The target is a GTPase from Oxalicibacterium faecigallinarum.

Target sequence: MIPTTLVTGSSSFHRDTAILSQLDPALHTAIILEGLSDGRDVFPSPDVSRIQLHRIAAGCMCCTGNLVMRVTLNRLLRSKPDRLFISVANDLHLAQLRDVLMAPPYDQYLNLTDDLRLP

Starting minibinder sequence: RTYYIPVSSLNSLASKFLSAGGSYDMDIDLDEDDEDDVVSRIEFYDKDGNLVLTVLASKNNDVYVKVTEQ

This is the structural model for those sequences.
Amino acid sequence: MIPTTLVTGSSSFHRDTAILSQLDPALHTAIILEGLSDGRDVFPSPDVSRIQLHRIAAGCMCCTGNLVMRVTLNRLLRSKPDRLFISVANDLHLAQLRDVLMAPPYDQYLNLTDDLRLP
Amino acid sequence: RTYYIPVSSLNSLASKFLSAGGSYDMDIDLDEDDEDDVVSRIEFYDKDGNLVLTVLASKNNDVYVKVTEQ
């Protein structure tokens, strides 16, 4: 089961920095980022790191359907990462996202940890 | 007929089907042994339950998905 942390609050930069501070370089870490980059590059190059990043557009994690998030997640799970972070641009639909991740088929692959909620 | 659409279009496509009384179903394939590289199959049904579209996402293309009209 893959430890999975939802990251919310603050800015894109602060969420990215918080994820970086929790990385274990010995692990294959997958990261889904919602929203536009603000141009600050905090993550090491994928060529020299075990980080697999995917960015999706703002609102693509929301509510009905959420197929974009699920297709992205399915692709990342195919590579069998050791750790997963999902950075969410706003928390209006966070409960719905959590329900999807705790239901089949994801409940057999993911172990949701406490959220990383930034002020 | 077969064509490609951006992954980013999937939520709009789903919303259109649901608004029209249709539905969709998604299967996930995480088996690395499969030759076709398909990781997700989404099947879209009209209000009468007829399969209308099949959408395939592959492990190697994170920008587009393949659409087949039935």

All structures and binding effects here are computed rather than measured, and may be mistaken.

The first design makes four binder changes: Leu18→Met, Glu32→Arg, Val39→Ile and Ser40→Gln. On the target, Leu18 grazes Thr64, Glu32 meets Lys80, Val39 lies against Arg75 and Arg78, and Ser40 hydrogen-bonds to Asn74. Carrying these changes, the binder is predicted to attach less firmly than its parent, the best design so far. Ile39 and Gln40 preserve the old contacts, and Arg32 gains a backbone hydrogen bond to target Arg78, but binder Asp31 and Val38 lose theirs. An arginine near target Arg78 and Lys80 may be electrostatically unfavorable.

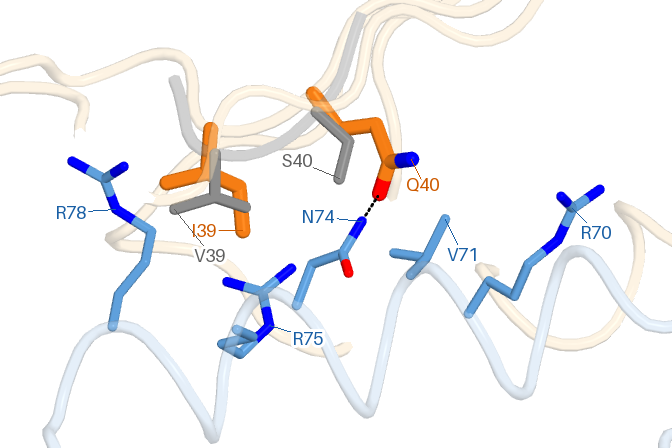
Val39→Ile and Ser40→Gln near target Asn74, Arg75 and Arg78, with old side chains gray, new ones orange and target residues blue. Each close-up shows one of several predicted models, with close polar atoms joined by dashes; a bond that most other predictions lack is treated as absent in the text.

The next design combines Leu10→Thr, Ile42→Val, Phe44→Leu and Ser58→Asp. Leu10, Ile42 and, faintly, Phe44 touch target Leu67; Leu10 also reaches target Val71, and Ser58 has a backbone hydrogen bond to target Arg75. Predicted binding goes down sharply, and no reliable complex emerges. Shrinking three side chains around one leucine plausibly loosens a hydrophobic cluster.

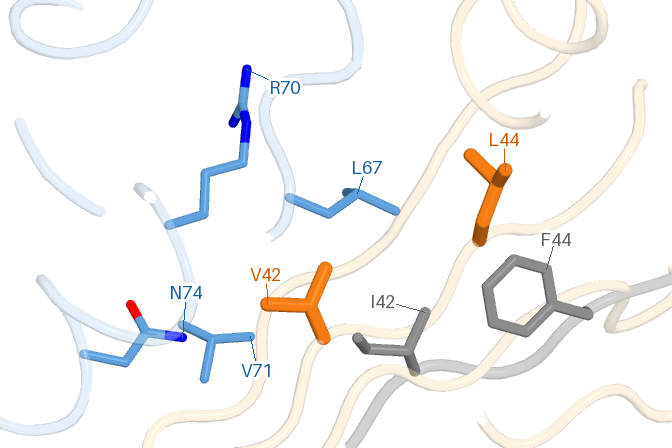
Ile42→Val and Phe44→Leu near target Leu67 and Val71.

Val7→Ile, Ile28→Leu, Val39→Ile and Asn61→Asp follow. The old residues contact, respectively, target Val68, Asn74 and Pro105, Arg75 and Arg78, and Arg75. Between parent and variant, neither is the clearly better predicted binder, so the parent stays. Leu28 reaches target Tyr109 and binder Glu32 forms a salt bridge with target Lys80. However, Ile7 trades target Val68 for Val71, which binder Leu10 releases, so gains and losses may cancel.

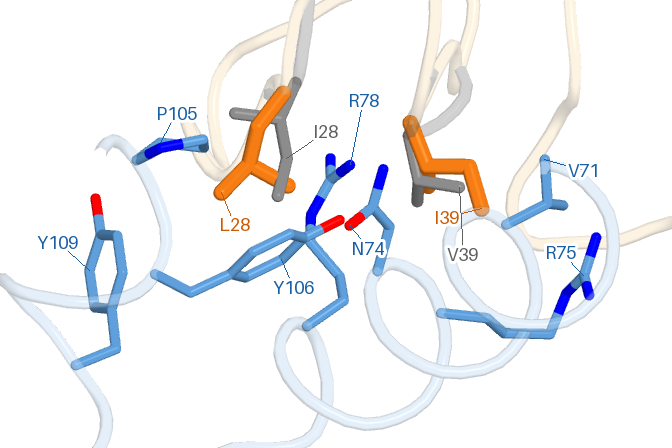
Ile28→Leu and Val39→Ile with target Asn74, Arg75, Pro105 and Tyr109.

Another design pairs Val7→Phe, at the contact with target Val68, and Ile28→Leu, beside target Asn74 and Pro105. Once both are in the sequence, expected affinity is about unchanged, and the parent is kept. Phe7 spans target Val68 and Val71, and Leu28 again adds target Tyr109. Binder Leu10 loses both its contacts, perhaps offsetting the added coverage.

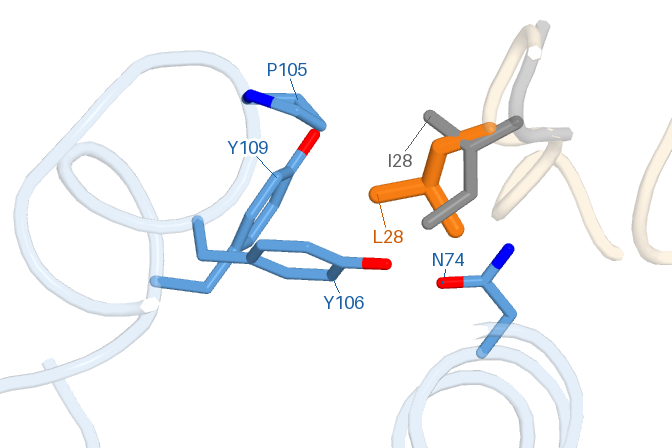
Ile28→Leu among target Asn74, Pro105 and Tyr109.

Val7→Phe and Ile28→Leu are then joined by Asp29→Gln and Val39→Thr. Asp29 makes a backbone hydrogen bond to target Arg78, and Val39 rests on target Arg75 and Arg78. In the model, the four changes appear to boost binding, and this design becomes the parent. Gln29 keeps the backbone bond, Thr39 adds target Asn74, and Phe7 extends to target Arg75. Since the first pair was neutral alone, Gln29, Thr39 or both probably tip the balance. Threonine has valine's shape plus a hydroxyl, which may suit these polar neighbors.

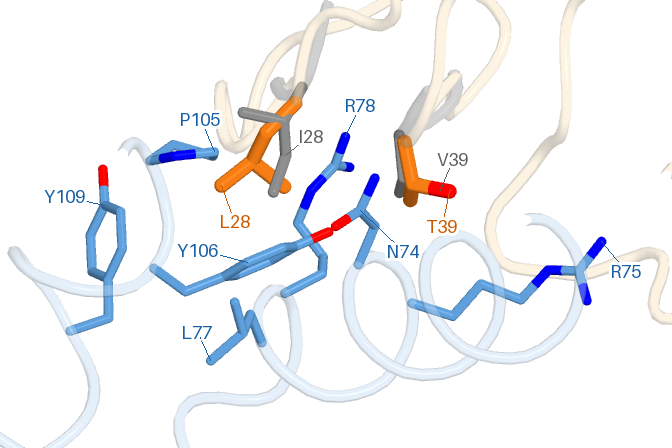
Ile28→Leu and Val39→Thr with target Asn74, Arg75, Arg78 and Tyr109.

Next come Met26→Thr, Asp31→Trp, Asp37→Trp and Thr39→Leu. Met26 covers target Leu67 and Arg70, Asp31 bonds to target Arg78 through the backbone, Asp37 brushes that arginine, and Thr39 meets target Asn74, Arg75 and Arg78. Following these changes, predicted binding is greatly reduced, with no trustworthy placement. Two bulky tryptophans may crowd the loop, while Thr26 offers less hydrophobic surface.

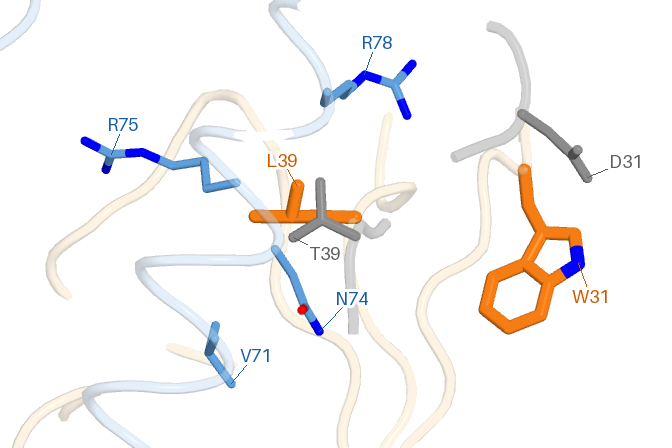
Thr39→Leu and Asp31→Trp near target Asn74, Arg75 and Arg78.

The following design has Phe7→His, Leu10→Ala, Leu28→His and Asp31→Glu. Phe7 and Leu10 cover target Leu67, Val68, Val71 and Arg75 between them, Leu28 meets target Asn74, Pro105 and Tyr109, and Asp31 has its backbone bond to target Arg78. Carrying this set, the binder is expected to attach far less firmly. The model cannot place it with confidence, probably because three hydrophobic contacts turn polar or shrink together.

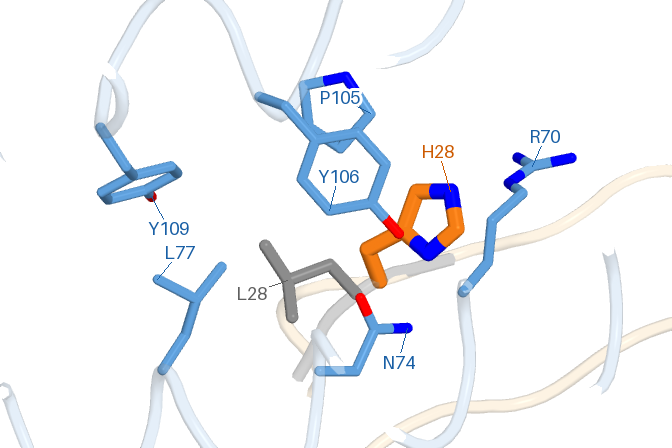
Leu28→His, laid onto the parent's pose, near target Asn74, Pro105 and Tyr109.

Tyr24→Phe and Met26→Ile alter two strand residues that touch target Leu67, with Met26 also on target Arg70. For this pair, predicted binding goes up, making it the new parent. Phe24 adds target Thr64, and Ile26 lies on target Arg70 and Val71. Binder Asn11 exchanges bonds to the target backbone for one to Thr64, Ala14 also meets Thr64, and binder Asp37 forms a salt bridge with target Arg78. Dropping the hydroxyl and adding a strand-favoring isoleucine may seat this face better, though their effects cannot be separated.

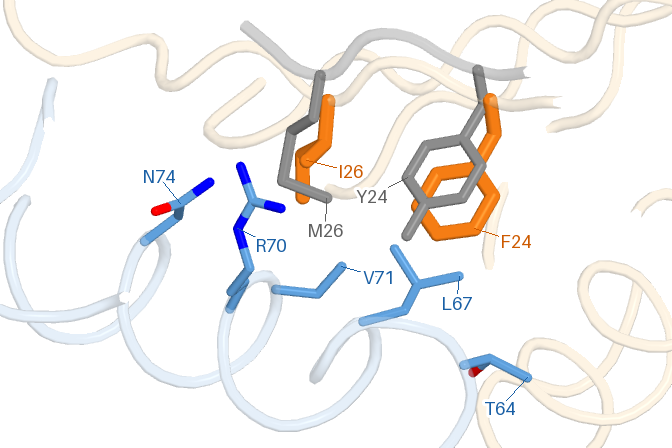
Met26→Ile and Tyr24→Phe against target Thr64, Leu67, Arg70 and Val71.

Glu35→Pro, Thr39→Val, Lys59→Leu and Asp62→Leu are tried together. Glu35 has no lasting contact, Thr39 meets target Asn74, Arg75 and Arg78, Lys59 touches target Arg78, and Asp62 touches target Arg75. Of the two designs, the parent is by far the better predicted binder. Val39 keeps all three neighbors, Leu59 adds Arg75 and Leu62 only skims it, which hardly explains the drop. The lost hydroxyl or a proline-constrained loop could be responsible.

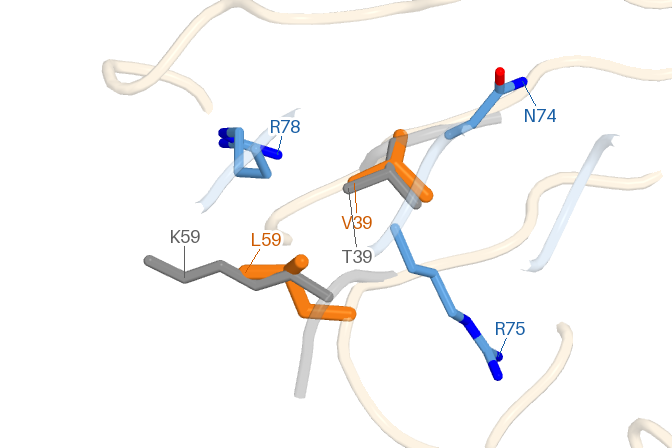
Thr39→Val and Lys59→Leu beside target Asn74, Arg75 and Arg78.

Another set is Asp37→Glu, Val38→Leu, Phe44→Tyr and Ser58→Gly. Asp37 and Val38 hold target Arg78 by a salt bridge and a backbone bond, Phe44 grazes target Leu67, and Ser58 has its backbone bond to target Arg75. With these in place, expected affinity is lower. Glu37 touches Arg78 without the bridge, Gly58 loses its bond, and binder Leu10 slips from target Leu67 to Val71. Glycine may make the strand too flexible.

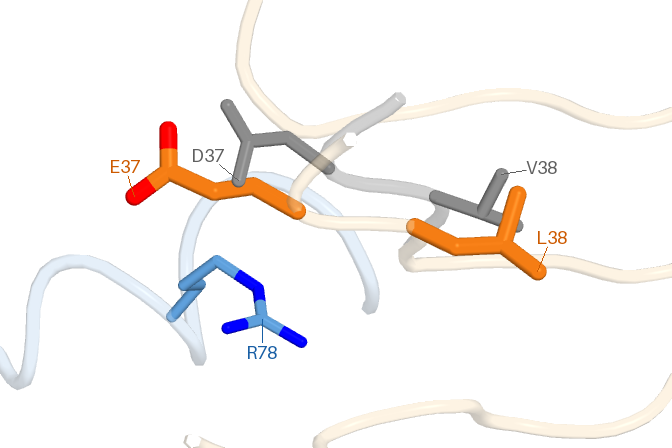
Asp37→Glu and Val38→Leu beside target Arg78.

Lys59→Val and Asn60→Lys change a binder loop where Lys59 touches target Arg78 and Asn60 has no stable partner. In the model, the pair appears neutral and is not carried forward. Val59 contacts both target Arg75 and Arg78, while Lys60 stays free. The positive charge only moves one position, which may limit any benefit.

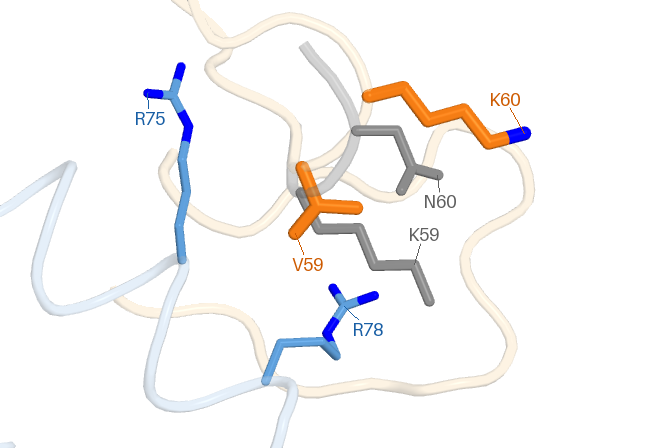
Lys59→Val and Asn60→Lys near target Arg75 and Arg78.

Lys59→Val returns with Asp37→Gly, Asp62→Leu and Gln70→Asn. Lys59 and Asp37 engage target Arg78, the latter by a salt bridge; Asp62 touches target Arg75, and binder Gln70 makes no regular contact. Following these changes, predicted binding is enhanced, and the design becomes the parent. Val59 lies on both arginines, Leu62 on Arg75, and binder Asn61 gains a backbone bond to Arg75. The salt bridge and two backbone bonds to Arg78 disappear. Nonpolar contact with the arginines' aliphatic stems may outweigh those losses, but no single change is isolated.

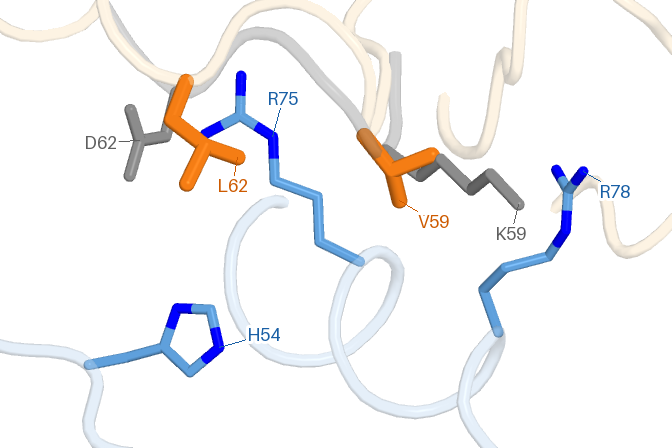
Lys59→Val and Asp62→Leu with target His54, Arg75 and Arg78.

The next changes are Phe7→Glu, Leu30→Gln, Glu32→Ala and Ala57→Met. On the target, Phe7 covers Val68 and Val71, Leu30 meets Leu77, Arg78 and Tyr109, Glu32 pairs with Lys80, and Ala57 grazes Val71 and Arg75. So changed, the binder is predicted to attach much less firmly. Glu7 forms a salt bridge with Arg75, Gln30 hydrogen-bonds to Arg78 and the Leu77 backbone, and Met57 meets Val71. These apparently cannot replace the lost hydrophobic contacts, including those of binder Leu10 and Ile42 with target Leu67, and the Lys80 bridge.

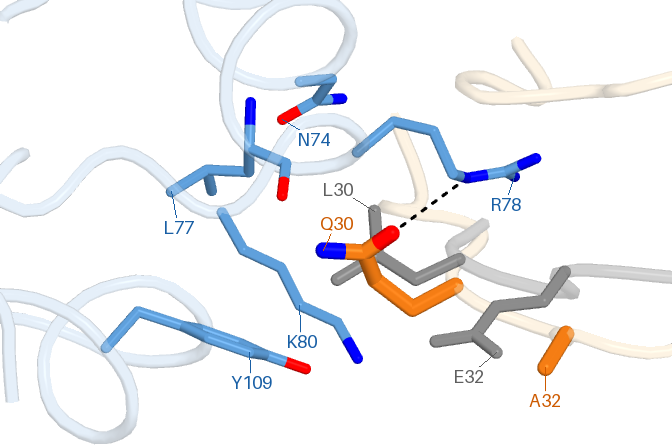
Leu30→Gln and Glu32→Ala near target Leu77, Arg78, Lys80 and Tyr109.

Thr39→Val, Ile42→Val, Ser58→Val and Leu62→Asp follow. Thr39 meets target Asn74 and both neighboring arginines, Ile42 touches target Leu67, and Ser58 and Leu62 engage target Arg75. Here predicted binding goes down steeply. Val42 and Val58 keep their contacts, but Val39 loses Asn74, and Asp62 and binder Val59 largely release Arg75. Thinner coverage of that arginine may contribute. Both designs that revert Thr39 to valine fare badly, though each has other changes.

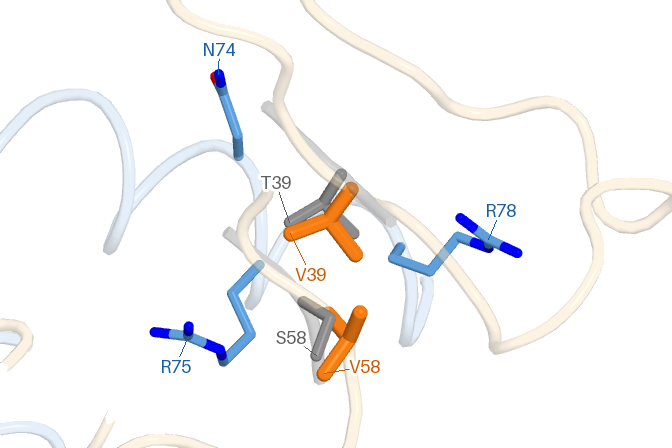
Thr39→Val and Ser58→Val by target Asn74, Arg75 and Arg78.

Another design combines Leu10→Phe, Phe24→Ile, Leu28→Lys and Ala57→Lys. Leu10 and Phe24 touch target Leu67, Leu28 meets target Asn74, Pro105 and Tyr109, and Ala57 skims target Val71 and Arg75. Of the two, the parent is the far better predicted binder; the variant finds no dependable pose. Two lysines facing an arginine-rich surface are a likely liability, and the fit around Leu67 may also suffer.

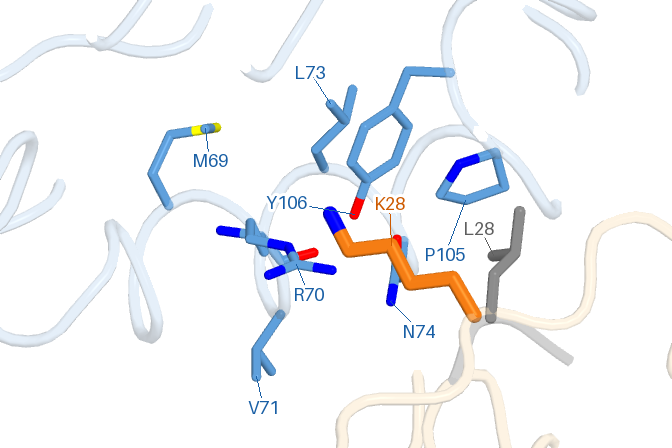
Leu28→Lys, laid onto the parent's pose, near target Arg70, Asn74 and Pro105.

Leu10→His, Asn11→Gln, Ser15→Arg and Leu30→Ile come next. On the target, Leu10 touches Leu67, Asn11 bonds to Thr64 and meets Val68, Ser15 brushes Thr64, and Leu30 lies against Leu77, Arg78 and Tyr109. Once these are in the sequence, expected affinity is much lower, and the complex is too uncertain to read. A polar residue against Leu67 and longer side chains near Thr64 may unseat the binder's helix.

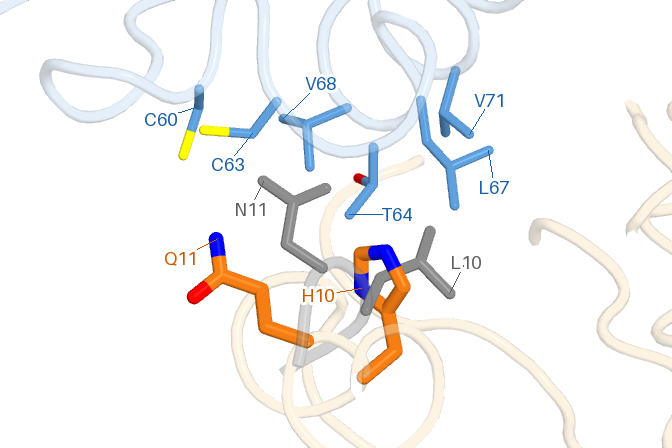
Asn11→Gln and Leu10→His, laid onto the parent's pose, near target Thr64, Leu67 and Val68.

The best design overall is the one that introduced Gly37, Val59, Leu62 and Asn70, inheriting Phe7, Phe24, Ile26, Leu28, Gln29 and Thr39. Its interface is confidently modelled, and it is predicted to bind far better than the start.

Best sequence: RTYYIPFSSLNSLASKFLSAGGSFDIDLQLDEDDEDGVTSRIEFYDKDGNLVLTVLASVNNLVYVKVTEN

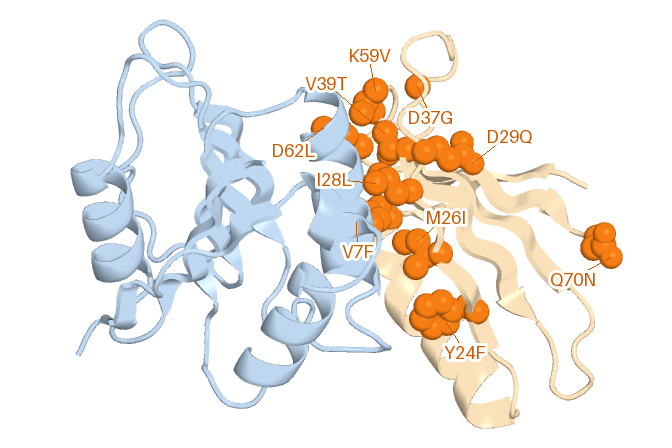
The whole final complex, target pale blue and binder pale orange, with side chains that differ from the start as orange spheres.

The predictions favor hydrophobic coverage of two target patches. Leu67, Val68 and Val71 take binder Phe7, Leu10, Phe24, Ile26 and Ile42, while Leu77, Pro105 and Tyr109 take binder Leu28 and Leu30. Target Arg75 and Arg78 appear to suit threonine at binder position 39 and nonpolar residues at 59 and 62, with backbone bonds from Ser58 and Asn61. Short polar residues, binder Asn11 and Ser40, bond to target Thr64 and Asn74, and binder Glu32 complements target Lys80.

The predictions disfavor polar or smaller residues on either hydrophobic patch, added positive charge facing the arginines, and bulky aromatics in the loop beside target Arg78. Every design tested several changes at once, so these preferences are firmer for regions than for single positions.